Side-chain changes in a minibinder against a MOSC domain-containing protein

The target is a MOSC domain-containing protein from Poales, or possibly one domain of it. Its site consists mainly of β-strands and adjoining loops, which offer backbone hydrogen bonds alongside nonpolar and charged side chains.

Target sequence: MFADAFPILIASQGSLDALNKILKEPVQMNRFRANIIVDGCHPYSEDLWKTVKINLLTFIGVRLRDCCKVPNVDQENATPGIEPNETLRTFRFGEVLRPSHKNKRQVFFGQNLVCKESLSANGKERIIKVGDPVYVLHSFSSPDEAPA

Starting binder, 93 residues: SLLDEMNREIDFIVEAVRERIKEEFPDISDKDLNKFLDKLRYKMRLGSSGSGSDVVAGSLSLLSWENDDDNVVVRIRHNGRPFTMVFPRVTIQ

Modelled complex:
């Protein structure tokens, strides 16, 4: 059981790029505070990642990341705003992505993972390096199946 | 070594295939599944793609497999029903 494991947020560059194509003012990934950033997949592929292998470590998708208002805060001057959430609401909205779920007002960007081998998710060490391959070994069938 | 890394990847994929087949076709005996997976592993270690007409164990047969930069894809048939498994690969930034 992973009751005391700390979730790690994974997000893809493809997802950010797709969002930035429709935002009036592009944002950086640090707005979402992703711990792991991957490239080489279609936008929002990470919504479906159930089991992922990175090096010798196994990660389990445990919750689609619902966005709070923190991504709307300008990281340079702490000015609050309405973007990217207002744009994300047009196509990353719970009513669209997870139609069978009661919580239809959530907005999603990224997937929370838990490391199966870790005794603590707060291990503090980076064991994953730029350029490391990531193997998607099992996927959910749709965002409706992913935990949230 | 590079060969050791490649074989380790193949082992990860074969174990993932085991899980996917057991989930999709729970009627398959462990004996037939193990025999099939041993043959699959051997084929994948010899090359990056192929047809699987000679990989058969019980009601399981390999249709094809491909290991390229973006995906590992394994296609099987069980009791006339085809089943495709796709294992994408992406890169840490």
């Amino acid at each position: 059981m992973f009751a005391d494991a700390f979730p790690i947020l994974i997000a893809s560059q493809g997802s950010l790029d797709a969002l930035n194509k429709i935002l009036k003012e592009p944002v950086q990934m640090n707005r979402f505070r992703a711990n792991i950033i991957v490239d080489g997949c279609h936008p929002y592929s990470e919504d479906l990642w159930k089991t992922v292998k990175i090096n010798l470590l196994t990660f389990i998708g445990v919750r689609l990341r619902d966005c709070c208002k923190v991504p709307n805060v300008d990281q340079e001057n702490a000015t609050p705003g309405i973007e990217p959430n207002e744009t994300l609401r047009t196509f990353r909205f719970g009513e669209v992505l997870r139609p069978s779920h009661k919580n239809k007002r959530q907005v999603f960007f990224g997937q929370n993972l838990v490391c199966k081998e870790s005794l603590s998710a707060n291990g503090k060490e980076r064991i994953i390096k730029v350029g490391d391959p990531v193997y998607v070994l099992h996927s959910f069938s749709s965002p409706d199946e992913a935990p949230a | 070594s590079l060969l050791d890394e490649m074989n380790r990847e193949i082992d990860f994929i074969v174990e993932a295939v085991r899980e996917r087949i057991k989930e999709e076709f729970p009627d398959i005996s462990d004996k037939d599944l193990n025999k099939f997976l041993d043959k699959l592993r051997y084929k994948m270690r010899l090359g990056s793609s192929g047809s699987g007409s000679d990989v058969v164990a019980g009601s399981l047969s390999l249709l094809s497999w491909e290991n390229d930069d973006d995906n590992v894809v394994v296609r099987i048939r069980h009791n006339g029903r085809p089943f495709t498994m796709v294992f994408p690969r992406v890169t840490i930034q």

All structures and effects on binding described here come from computation, and none is measured experimentally.

Initially, the binder's first helix lies against target Lys53, Tyr135, Leu137 and His138, while its fifth strand pairs with the target backbone between Gly131 and Val136. Each step modifies the parent sequence, meaning the best design so far, and is compared with it.

1. R8F+E9Y+F87V+R89Y gives a large predicted loss. In the parent sequence, binder Glu9 and Arg89 rest on target Tyr135, Phe87 on target Leu137, and Arg8 grazes target Leu56. The variant cannot be placed reliably, so the responsible change is unknown, and the starting sequence is kept.

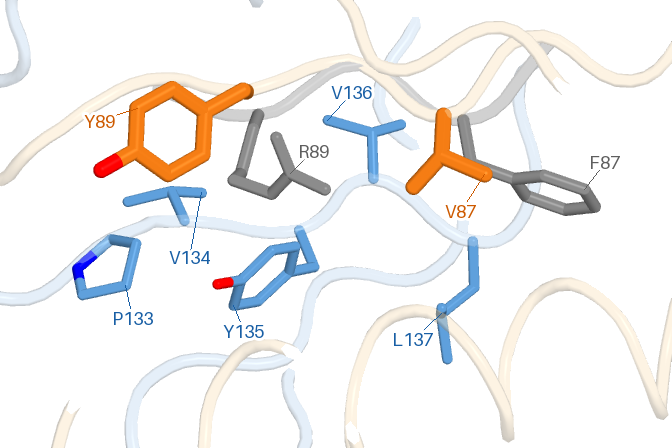
R89Y and F87V near target Tyr135 and Leu137, with old side chains in gray, new ones in orange and target residues in blue. Each close-up shows one of several predicted models, with close polar atoms joined by dashes; the text follows the consensus of the predictions, so the two can differ.

2. A16I produces a large predicted gain. In the first helix, Ala16 reaches only target Leu137, whereas Ile16 also meets Tyr135. Binder Phe12 and Ile13 gain contact with that tyrosine too, and Phe12 with target Asn55. The larger, branched side chain probably fills a gap and seats the helix better. This variant becomes the parent sequence.

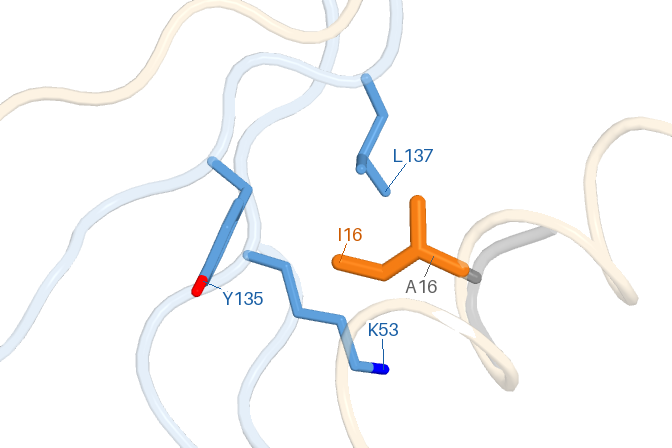
A16I beside target Lys53, Tyr135 and Leu137, with the old binder superposed on the new pose.

3. A large predicted loss follows I13L+E19Q+V72E. Beforehand, binder Ile13 lies against target Tyr135, Val72 brushes the same ring, and Glu19 forms a salt bridge with target Lys53. No dependable pose emerges afterward. Removing the charge pair or placing a carboxylate beside the ring could each be costly.

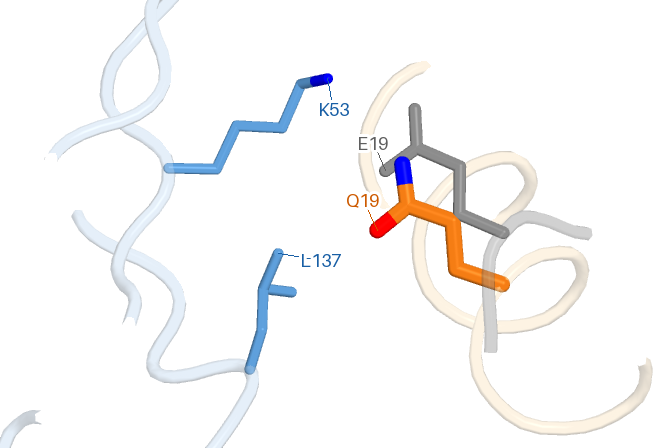
E19Q with target Lys53 and Leu137.

4. F12E+M44L+D70T yields a predicted gain. Binder Phe12 contacts target Lys53, Asn55 and Tyr135, while Glu12 contacts Leu56 and Tyr135. Binder Glu15 now meets Leu56 as well and Val72 settles against Tyr135, although Glu9 loses its hydrogen bond to that tyrosine. Binder position 44 has no steady contact in either form, and position 70 gives up a marginal one with target Gly40. A small shift of the helix may explain the result, but no change is isolated. All three are carried forward.

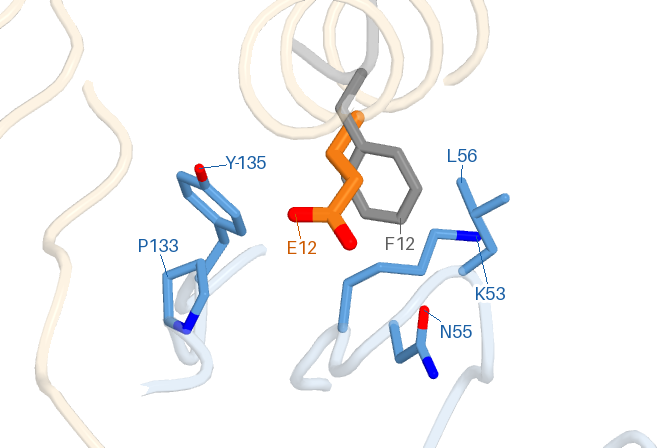
F12E among target Lys53, Asn55, Leu56 and Tyr135.

5. With E12W+I16Q+I92N+Q93T, the predicted loss is large. The parent's Glu12 and Ile16 lie on target Tyr135, its Ile92 sits among target Ile36, Ile54 and Val134, and its Gln93 pairs with the backbone of target Ile37. The variant has no trustworthy pose. Replacing both isoleucines with polar amides plausibly removes important nonpolar packing.

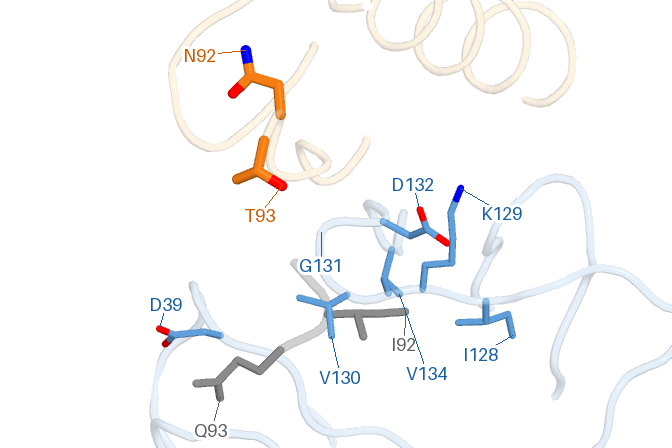
I92N and Q93T near target Asp39, Asp132 and Val134, with the variant superposed on the earlier pose.

6. I16F causes a large predicted loss. Binder Ile16 fits against target Lys53, Tyr135 and Leu137, but Phe16 holds no stable contact. Binder Glu12 and Ile13 also leave target Tyr135, and Glu15 leaves target Leu56. Together with step 2, this suggests a space that alanine underfills and an aromatic ring cannot fit.

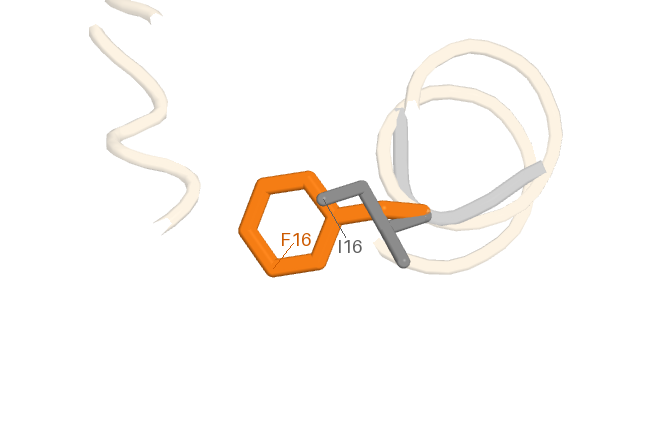
I16F, with the old binder superposed on the new pose and no target residue near enough to draw.

7. E15Q+I16V+R20S+P88L results in a large predicted loss. In the parent, binder Glu15 touches target Leu56, Arg20 hydrogen-bonds to the backbone of target Leu137, and Pro88 pairs with target Val136. Serine may be too short to replace arginine, and valine may underfill the space Ile16 occupies, but without a reliable pose both ideas remain conjecture.

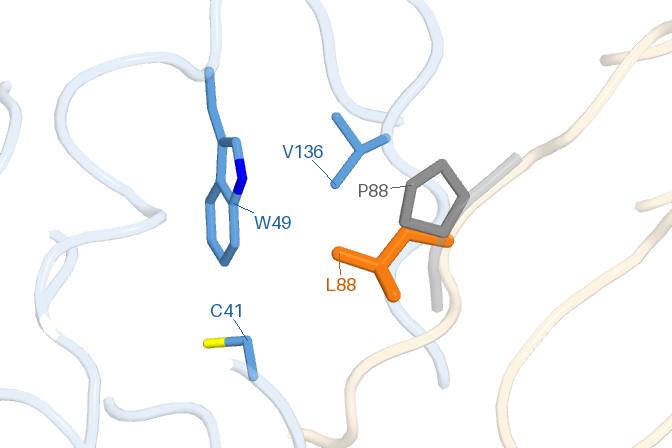
P88L beside target Cys41, Trp49 and Val136.

8. For E15S+E23R+F87S+Q93F, the outcome is a large predicted loss. The original binder residues span the site: Glu15 at target Leu56, Glu23 hydrogen-bonded to target His138, Phe87 on target Leu137, and Gln93 against target Ile37 and Asp39. The variant's placement is uncertain, though serine would be expected to cover Leu137 less well than phenylalanine.

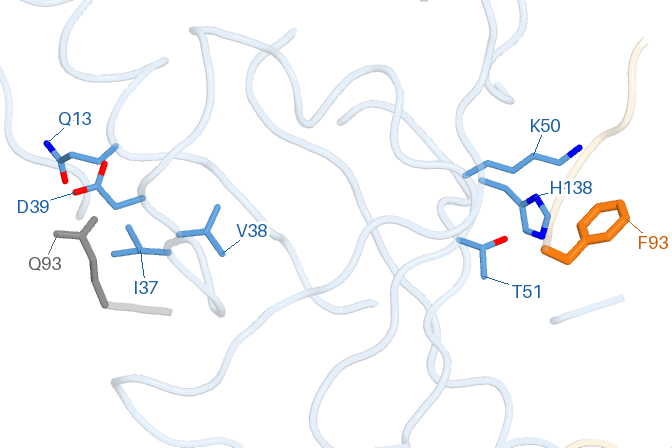
Q93F near target Gln13, Ile37 and Asp39, with the variant overlaid on the earlier pose.

9. E9Y+E19D+R20E+R89D brings a large predicted loss. The changes shorten the binder's salt-bridge partner for target Lys53 and reverse the charges of Arg20, at the target Leu137 backbone, and Arg89, on target Pro133 and Tyr135. A carboxylate cannot donate a hydrogen bond as arginine does, which may contribute, but no credible complex is available to show it.

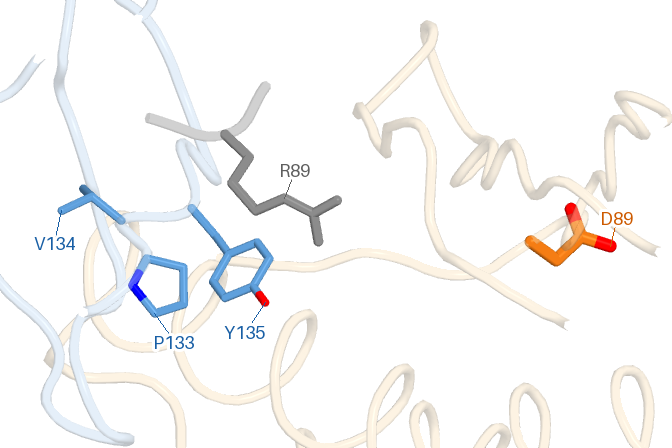
R89D near target Pro133, Val134 and Tyr135, with the variant overlaid on the earlier pose.

10. D11E+E19K+P88E+I92L leads to a large predicted loss. Binder Lys19 forfeits the salt bridge with target Lys53, which may now repel it. Leu92 keeps its backbone bonds but trades target Ile36, Ile54 and Val134 for Ile128 and Lys129. Glu88 still pairs with target Val136, and binder position 11 stays out of contact. Strand pairing alone thus appears insufficient.

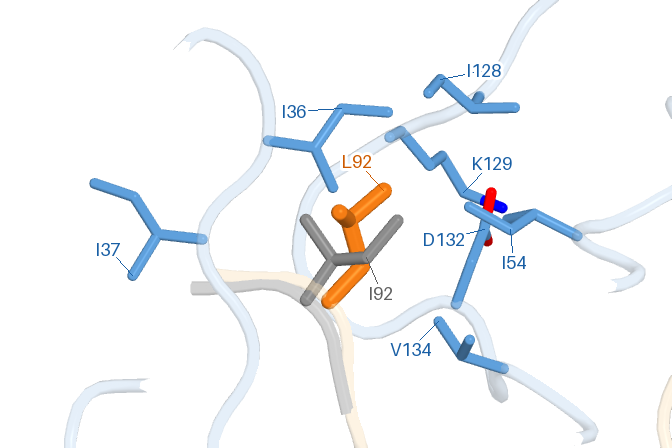
I92L among target Ile36, Ile54, Ile128, Lys129 and Val134.

11. I92F alone incurs a large predicted loss. Binder Ile92 nestles among target Ile36, Ile54 and Val134 while its backbone bonds to Gly131 and Asp132. With phenylalanine, the binder cannot be positioned confidently. The ring is probably too bulky or rigid for this pocket.

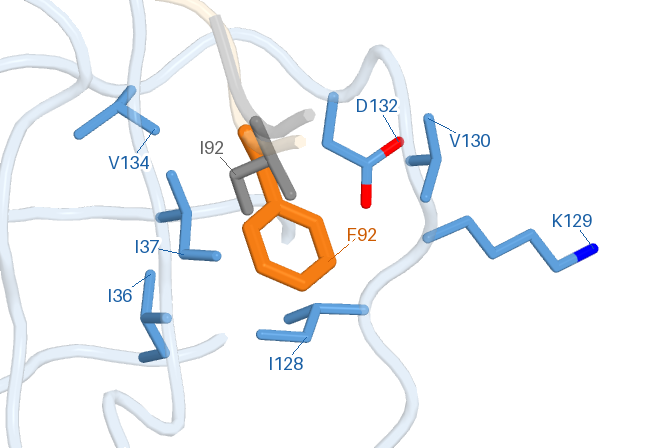
I92F with target Ile36, Ile128, Asp132 and Val134.

12. R20E+H78L+P88E gives a large predicted loss. Binder Arg20 and Pro88 originally bond to the backbones of target Leu137 and Val136, respectively, while His78 has no lasting contact. The new complex is unresolved. Because Glu88 preserves strand pairing in step 10, suspicion leans toward R20E, although the other changes are not excluded.

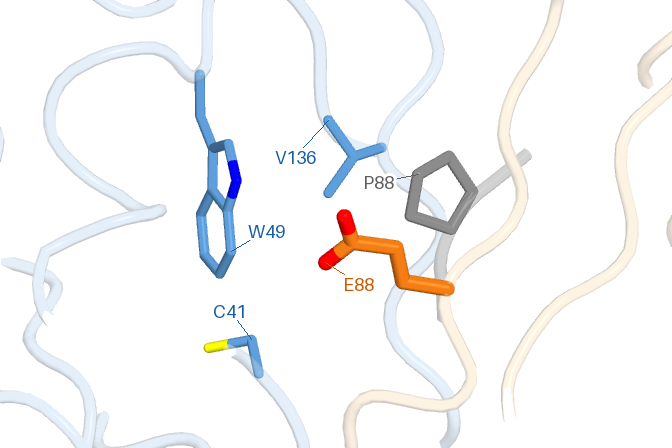
P88E beside target Cys41, Trp49 and Val136.

13. E12F+I16A+L44M, which restores three starting residues, produces a large predicted loss. Binder Ala16 retains only target Leu137, and Phe12 lies on target Lys53 and Leu137 instead of Leu56 and Tyr135. The binder also loses the Glu19 salt bridge and the packing of Ile13 and Glu15. This agrees with steps 2 and 4, and suggests that these helix positions influence how their neighbors sit.

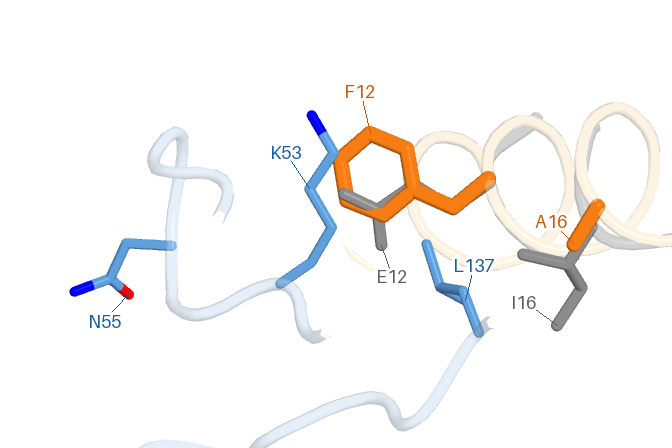
E12F and I16A near target Lys53, Asn55 and Leu137, with the old binder superposed on the new pose.

14. A large predicted loss accompanies E15Q+R20Q+R89K+I92L. Binder Gln15 still touches target Leu56, but Gln20 lacks the hydrogen bond to target Leu137, and Lys89 keeps target Tyr135 without Pro133. Leu92 again misses target Ile54 and Val134, hinting that side-chain branching matters. New hydrogen bonds from binder Glu9 and Glu12 apparently do not compensate.

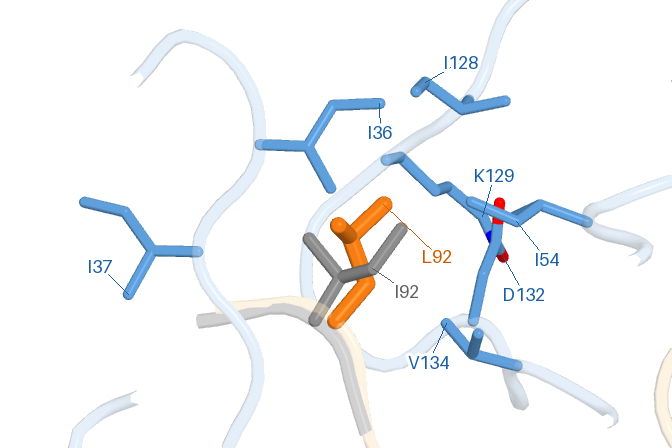
I92L with target Ile36, Ile54, Ile128 and Val134.

15. S53D+V56S+E66K+N67F delivers a predicted gain. These binder positions, in a loop and the second and third strands, make no steady target contact before or after. Elsewhere, binder Glu9 gains packing and a hydrogen bond with target Tyr135. The effect may be indirect, as contacts at the changed positions do not explain it. All four changes enter the parent sequence.

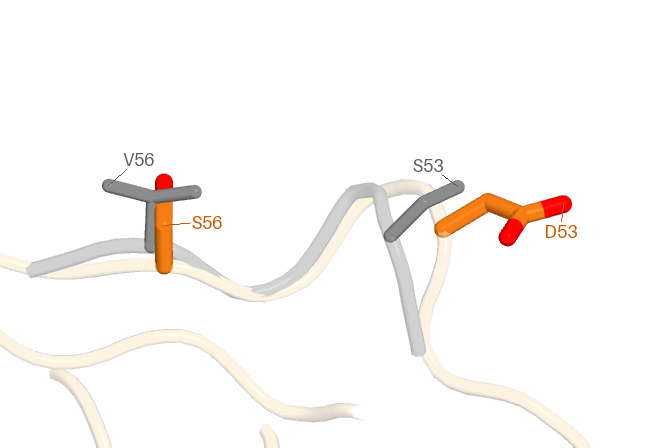
S53D and V56S, with no target residue near enough to draw.

16. E12P+E15R+V90I shows a large predicted loss. Binder Pro12 keeps target Tyr135 but not Leu56, and Glu9 loses its hold on target Pro133 and Tyr135, although Arg15 adds a hydrogen bond to the target Asn55 backbone. Unlike Val90, Ile90 leans on target Asp39 rather than Val134, while keeping its backbone pairing. Proline may distort the helix, and isoleucine may crowd the valine's pocket.

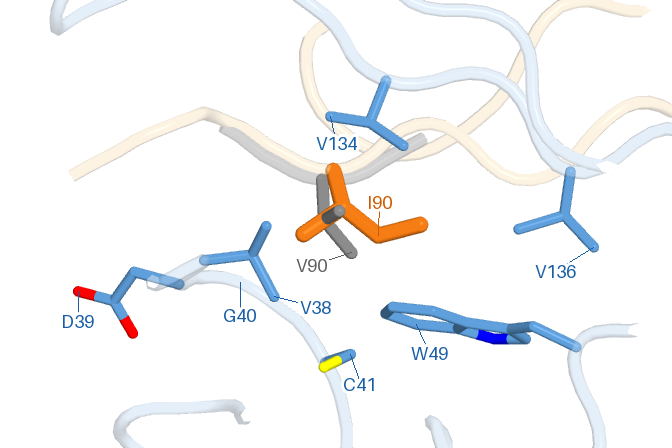
V90I among target Val38, Asp39, Cys41, Trp49 and Val134.

17. R20M+P88H+V90L registers a large predicted loss. Binder Met20 touches target Leu137 without hydrogen bonding, and Glu23 loses its bond to target His138. His88 keeps the backbone bond to target Val136 but not the packing. Leu90 retains valine's partners and adds target Gly40, while binder Ile92 leaves target Ile36. Lost polar bonds or a nudged strand could be responsible.

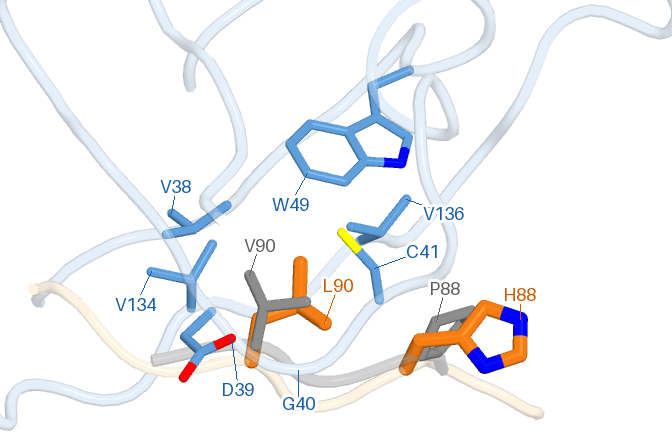
V90L and P88H near target Val38, Cys41, Trp49, Val134 and Val136.

The best design comes from step 15 and carries F12E+A16I+M44L+S53D+V56S+E66K+N67F+D70T. It shows a large predicted gain over the start, with a confidently modelled interface.

Final sequence: SLLDEMNREIDEIVEIVRERIKEEFPDISDKDLNKFLDKLRYKLRLGSSGSGDDVSAGSLSLLSWKFDDTNVVVRIRHNGRPFTMVFPRVTIQ

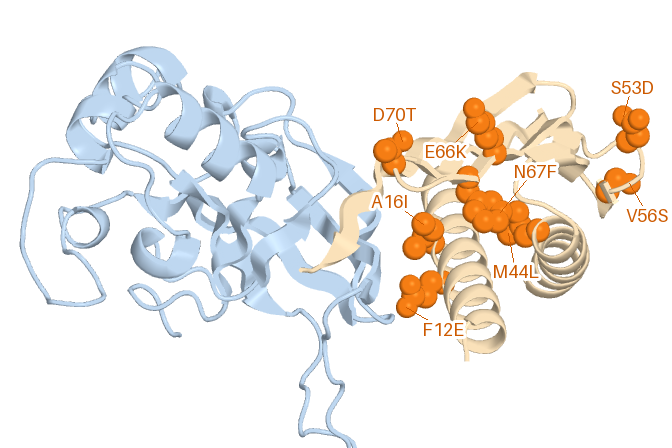
The whole final complex, with the target in pale blue, the binder in pale orange and side chains that differ from the start as orange spheres.

The predictions favor a binder whose helix covers target Tyr135 and Leu137 and whose strand pairs with the target backbone from Gly131 to Val136. The clearest preferences, supported by single changes, are for isoleucine at binder position 16, over alanine or phenylalanine, and at position 92, over phenylalanine.

Evidence from combined changes is less certain. On the binder strand, it favors compact Val90 against target Val38, Cys41, Trp49 and Val134, together with Phe87, Pro88 and Arg89. On the helix, it favors Ile13 at target Tyr135, Glu12 and Glu15 at target Leu56, acidic Glu19 opposite target Lys53, the donor Arg20 at the target Leu137 backbone, and Glu23 at target His138. The predictions argue against aromatic or polar replacements for Ile16 and Ile92, leucine at 92, larger side chains at 90, charge reversal at 19 or 20, and proline within the helix.